Fitting a helical minibinder to the strands of an AAA family ATPase

A lone tryptophan lies near the end of the target chain, on a set of strands rich in aromatic and aliphatic side chains. The target was an AAA family ATPase from Bacteroidales, possibly a single domain of it, and the binder was an 81-residue minibinder.

Target sequence: MGFYTKVEYHTNEGRIDLVLQTDQYIYIMEFKLNGTAEEALQQIKEKHYALPFEADSRKLLRIGINFSSKTRNIEKWLAED

Starting binder: PNKRRFMKELVSIGATLIKEGMSAADALLVTVLIAAIVLIRETGEKFSKKEIKKLEKAIDKIAKAKGKDPEEVAKEVEKEL

Predicted complex (target, then binder):
Amino acid sequence: MGFYTKVEYHTNEGRIDLVLQTDQYIYIMEFKLNGTAEEALQQIKEKHYALPFEADSRKLLRIGINFSSKTRNIEKWLAED
Amino acid sequence: PNKRRFMKELVSIGATLIKEGMSAADALLVTVLIAAIVLIRETGEKFSKKEIKKLEKAIDKIAKAKGKDPEEVAKEVEKEL
Repeated sequence: MGFYTKVEYHTNEGRIDLVLQTDQYIYIMEFKLNGTAEEALQQIKEKHYALPFEADSRKLLRIGINFSSKTRNIEKWLAED
Repeated sequence: PNKRRFMKELVSIGATLIKEGMSAADALLVTVLIAAIVLIRETGEKFSKKEIKKLEKAIDKIAKAKGKDPEEVAKEVEKEL
């Protein structure tokens, strides 16, 4: 089993916070501070962060994560195939 | 997938997040989240409380190694996993 991880993966549309590639999945993750997990997910979709992987046969999972500086904890996260 | 090998990948991810400026606490939360999502999908298994504690100790050690490259510290810590 192999893993490939890239923090701040650059695309033509912007910078992805984290890309993790495994044998079965490509995970695209965006983080917000004091925003919403929904905004993070929407950014992945609006910026077309999945486009570099469109020819890849693995399944792609989009993950939006929101941190709260008030609680110093993850406020919410969402995953979308 | 081998849980021990996956633990090493999570430590490496945590070190990169710390290198990019994330606190030890935040890096731990992110890596635990990745484990909960990725490990379940790849293997159908979860990390035990004991395994999560190992990850916590590894990330704390990396973050406390002031003046050293977190990714180089991670390589040393991974030898003990």

Nothing was measured at the bench; all structures and outcomes were computed. In each round a script edited the best binder so far, here called the template.

The first round made V30E in the binder's second helix. The starting design had no reliable placement on the target, so the valine had no known partners. According to the model, V30E likely diminished binding. The variant could not be placed either, leaving no contacts to explain the loss.

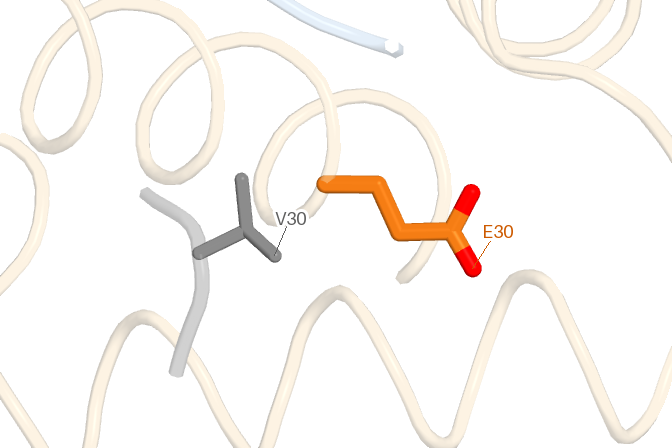
V30E, with the old binder laid onto the new pose, the old side chain gray and the new one orange; target residues, blue in close-ups, are too distant to appear here. Dashes in these pictures mark polar contacts in a single prediction; some don't hold up in repeat predictions, and the text doesn't count them.

Round two made D26L in the same helix, again at a residue without assignable contacts. The edit left the binder's predicted hold on the target tighter, and it entered the template. The binder now took a defined position, with Leu26 against the target's Phe67. An aromatic face probably suited leucine better than aspartate, whose charge is costly to strip of water.

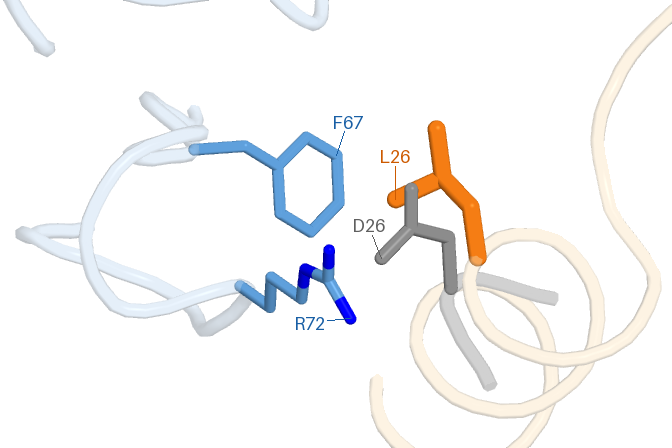
D26L, with target residues Phe67 and Arg72.

Round three paired E20L with R41H. Binder Glu20, in the first helix, had rested on the target's Tyr9, while Arg41, in the second, had lain against target Tyr25 and Leu61 and formed a salt bridge with Asp81. The computed consequence was that binding worsened greatly. No dependable arrangement of the complex remained, and the blame could not be divided between the edits.

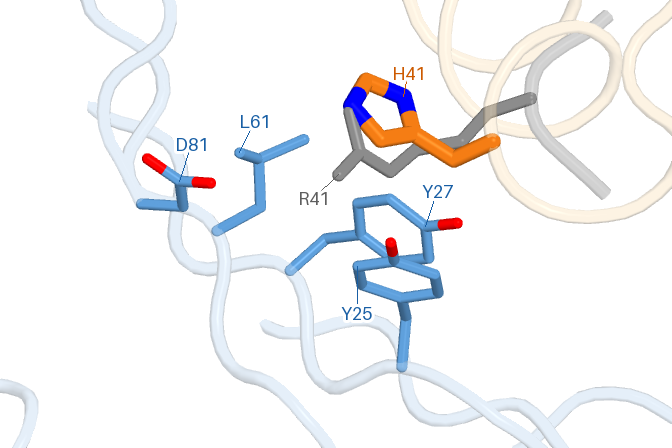
R41H, with target residues Tyr25, Tyr27, Leu61 and Asp81.

Round four combined E9Q and L33A. In the binder's first helix, Glu9 had touched target Phe3 and hydrogen-bonded to Thr5; in the second, Leu33 had met target Ile65, Ile74 and Trp77. The pair increased the binder's predicted affinity and was kept. Gln9 stayed against target Phe3 and hydrogen-bonded to its backbone, and Ala33 sat on target Phe67 and Ile74. Binder Leu29 and Ile37 reached target Arg72 and Ile65 respectively, while binder Thr16 left target Val7. The smaller alanine may have let the helix settle closer, although neither edit was tested alone.

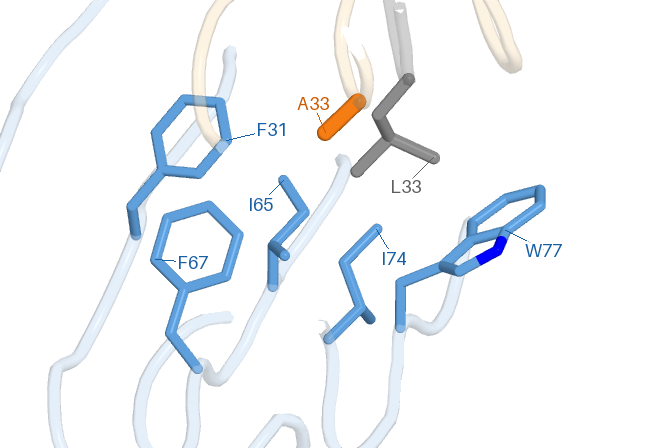
L33A, with target residues Phe31, Ile65, Phe67, Ile74 and Trp77.

Round five tried A33G and R41K, replacing that alanine and a binder arginine that now lay on target Tyr25, Tyr27 and Leu61. Against the template, the pair likely lost on binding by a wide margin. Gly33 only grazed the alanine's partners, and Lys41 kept the tyrosines but not the leucine, though binder Thr16 regained target Val7. Thinner packing at both sites, and glycine's tendency to loosen a helix, were plausible causes.

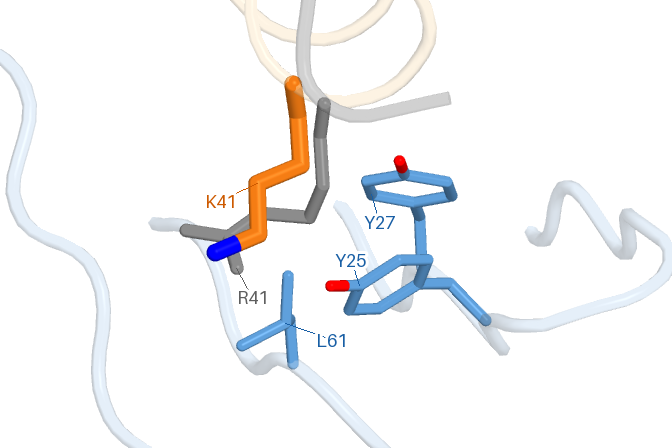
R41K, with target residues Tyr25, Tyr27 and Leu61.

Round six made M22N in the loop between the binder's first two helices, where methionine had leaned on target Tyr9 and Ile16. With this edit applied, binding was expected to fall steeply. The binder no longer docked convincingly. Short, polar asparagine presumably could not replace a long, flexible side chain on this nonpolar patch.

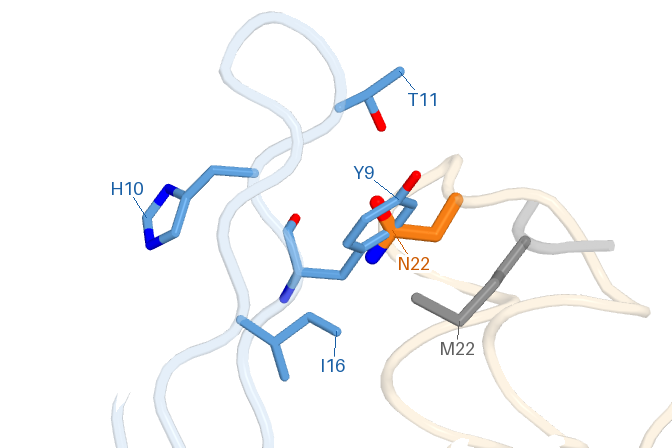
M22N, with the variant laid onto the earlier design's pose, beside target Tyr9, His10, Thr11 and Ile16.

Round seven replaced the same methionine through M22H and added T43S, at a second-helix threonine that had touched target Met1. The model indicated that these edits likely diminished binding severely. The binder's position was again uncertain. Losing the methionine offered a consistent explanation, but the serine could have contributed.

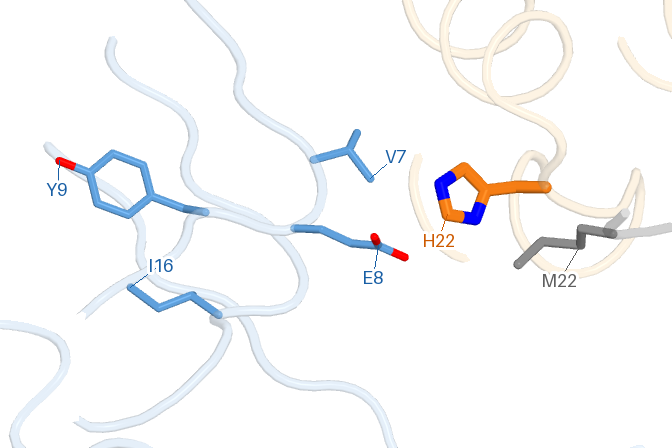
M22H, with target residues Val7, Glu8, Tyr9 and Ile16.

Round eight made R41H alone, at the arginine lying against target Tyr25, Tyr27 and Leu61. It left the modelled grip tighter than the template's and was carried forward. His41 retained those partners and added a hydrogen bond to Tyr27, suggesting that a compact ring with polar nitrogens suited the tyrosines. This cast suspicion on E20L for the loss in round three, although the template had changed in between.

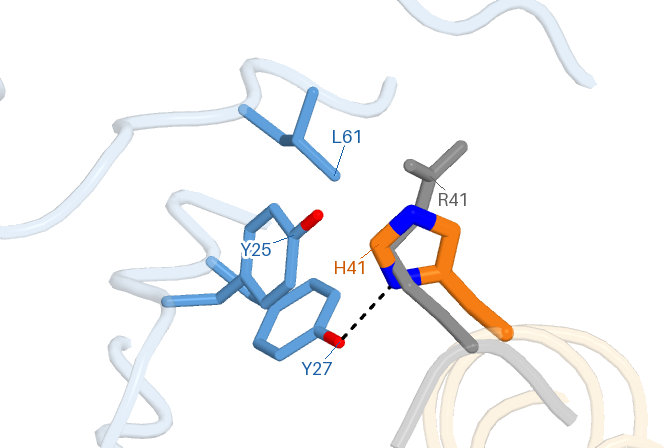
R41H, with target residues Tyr25, Tyr27 and Leu61.

Round nine brought L17G and E20P into the binder's first helix, where the leucine had covered target Val7 and the glutamate had met target Tyr9. As a consequence, predicted binding became far worse. No trustworthy complex emerged. Glycine and proline both tend to disrupt helices, so the pair may have cost backbone shape as well as side-chain packing.

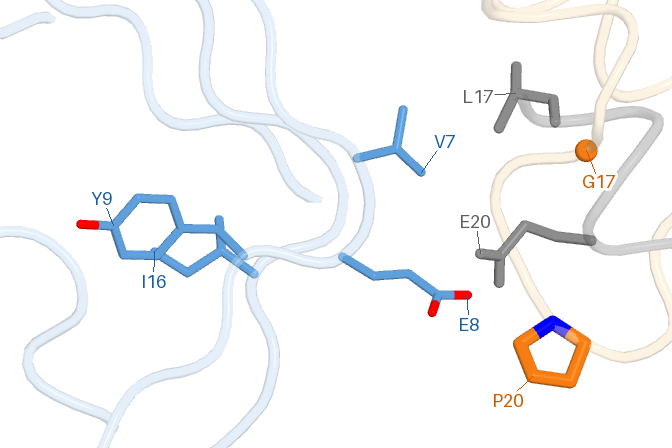
L17G and E20P, with target residues Val7, Glu8, Tyr9 and Ile16.

Round ten altered the binder's loop with G21W and M22V. Gly21 had only brushed target Tyr9, whereas Met22 had pressed on target Tyr9 and Ile16. The change sharply decreased computed affinity. The binder had no settled position afterward. Valine may have lacked methionine's reach, or tryptophan may have strained a turn that relied on glycine's flexibility.

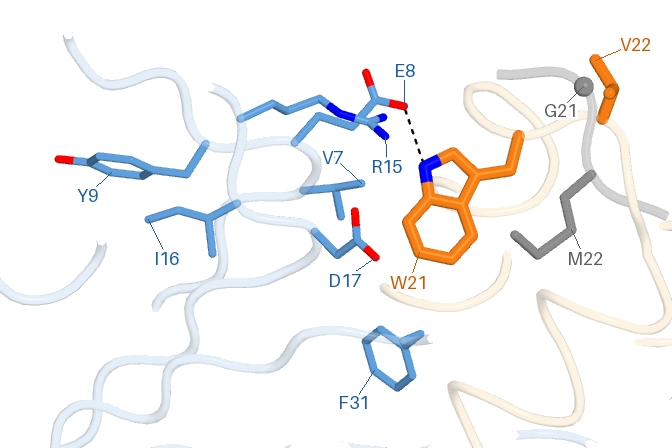
G21W and M22V, with target residues including Val7, Tyr9, Ile16 and Phe31.

Round eleven made L29I and V30Y in the second helix. Binder Leu29 had contacted target Phe67 and Arg72, and binder Val30 had nestled against target Phe31 and Phe67. Set against the template, the pair was predicted to lose heavily on binding. The model could no longer seat the binder. Tyrosine was perhaps too large for the valine's space, though the altered branching at position 29 could also have mattered.

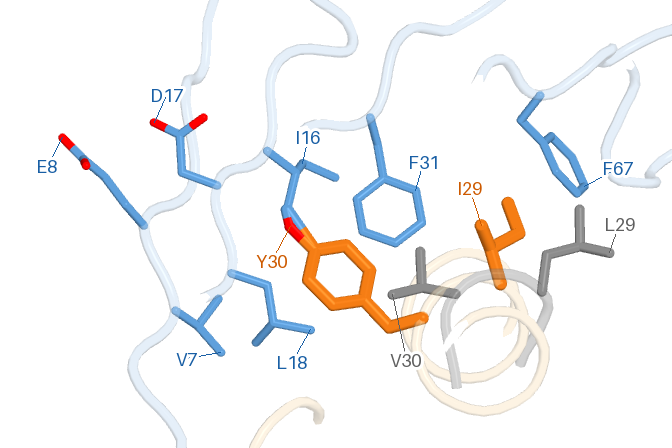
V30Y and L29I, with target residues including Ile16, Leu18, Phe31 and Phe67.

Round twelve made N2L near the binder's amino terminus, where asparagine had no lasting contact with the target. With leucine in place, binding was expected to stay about flat. Leu2 reached target Met1 and Phe3, while binder Leu26 slipped off target Phe67, so gain and loss may have cancelled. The edit was not kept.

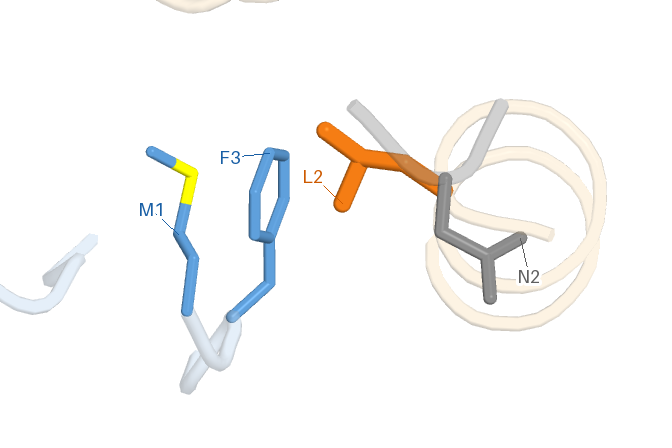
N2L, with target residues Met1 and Phe3.

Round thirteen joined R5V to V32K. Arg5, in the binder's first helix, had rested on target Met1; Val32, in the second, had no regular partner. By the model's account, the edits likely enhanced binding, and both entered the template. Val5 scarcely reached Met1 and Lys32 found no consistent contact, but binder Ile34 now engaged target Leu18 and Leu20. The benefit may have come indirectly from a shift in seating, and neither edit could be credited alone.

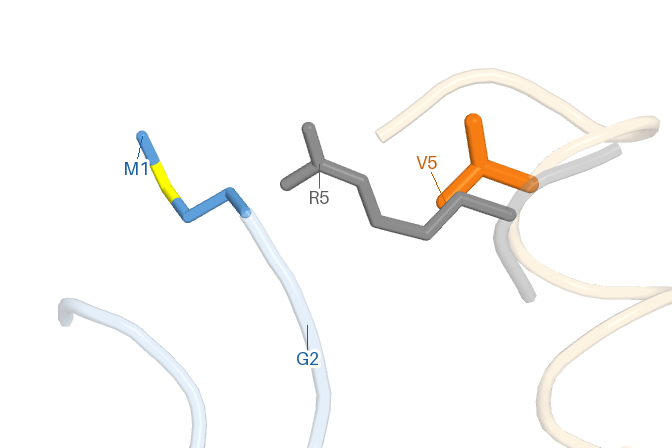
R5V, with target residues Met1 and Gly2.

Round fourteen made I37A, at a second-helix isoleucine that had fitted against target Ile63, Ile65 and Trp77. The edit left the predicted hold much looser. Ala37 still touched Ile63 and Trp77 but lost Ile65, and a new contact between binder Ala33 and target Phe31 did not compensate. The patch beside the tryptophan apparently needed more nonpolar bulk than a methyl group supplied.

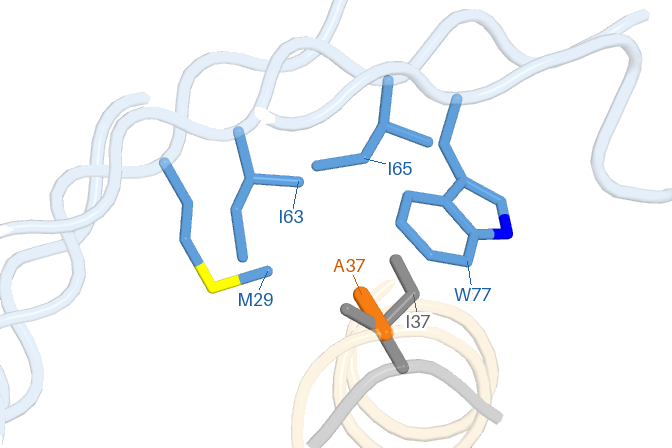
I37A, with target residues Met29, Ile63, Ile65 and Trp77.

Round fifteen combined V30I and H41E. The binder's valine had lain on target Phe31 and Phe67, and its histidine on target Tyr25, Tyr27 and Leu61. The modelled result was that binding worsened. Ile30 added target Ile16, while Glu41 kept the histidine's neighbours but hydrogen-bonded to Tyr25 instead of Tyr27. Binder Gln9 also lost target Gly2. Partial burial of a carboxylate, or crowding at position 30, might have been responsible.

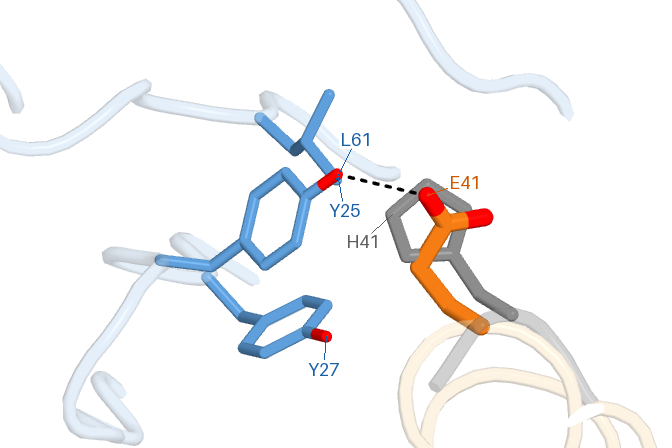
H41E, with target residues Tyr25, Tyr27 and Leu61.

Round sixteen made L39F, at a second-helix leucine with no persistent target contact. The change did not appreciably alter the binder's predicted affinity, and the template stood. Phenylalanine found no stable partner either, probably because the position lay outside the interface.

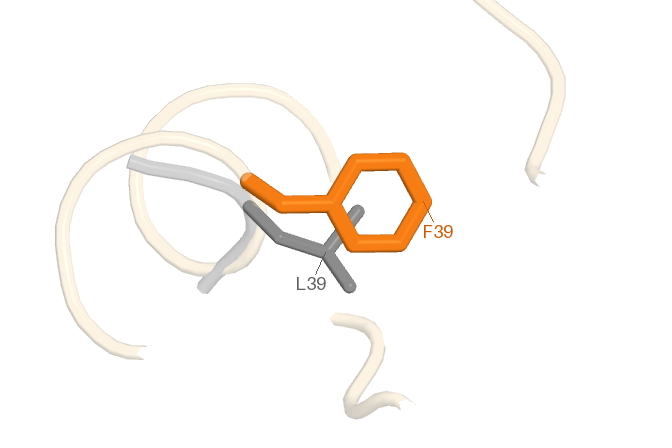
L39F, with no target residue near enough to be drawn.

The best design was therefore the template from round thirteen, carrying R5V, E9Q, D26L, V32K, L33A and R41H. It was predicted to bind far better than the start, with a confidently modelled interface.

Final binder: PNKRVFMKQLVSIGATLIKEGMSAALALLVTKAIAAIVLIHETGEKFSKKEIKKLEKAIDKIAKAKGKDPEEVAKEVEKEL

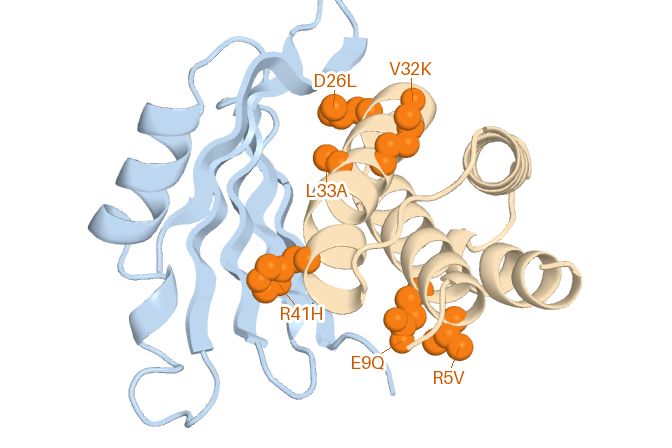
The final complex, with the target pale blue, the binder pale orange and the side chains that differ from the start as orange spheres.

The predictions favored a largely nonpolar helix face laid across the target's strands. Binder Leu26, Leu29, Val30 and Ala33 surrounded target Phe67. Binder Ile34 and Val38 shared target Met29, and binder Ile37 filled the patch beside target Trp77. Single edits supported leucine over aspartate at 26 and isoleucine over alanine at 37, whereas the case for alanine at 33 rested on paired edits. Farther along, binder His41 and Glu42 combined packing with hydrogen bonds to target Tyr27, and histidine was favored over arginine at 41. The binder's first helix lined target Phe3, Thr5 and Val7 through Phe6, Gln9, Ile13, Thr16 and Leu17, and its loop did best with the long, nonpolar Met22 on target Tyr9 and Ile16.

The predictions argued against a short polar residue at binder position 22, acidic residues at 26 or 30, and a small side chain at 37. Less certainly, because the edits came in pairs, they also disfavored glycine or proline in the contacting helices, a larger residue at 30, and lysine or glutamate at 41.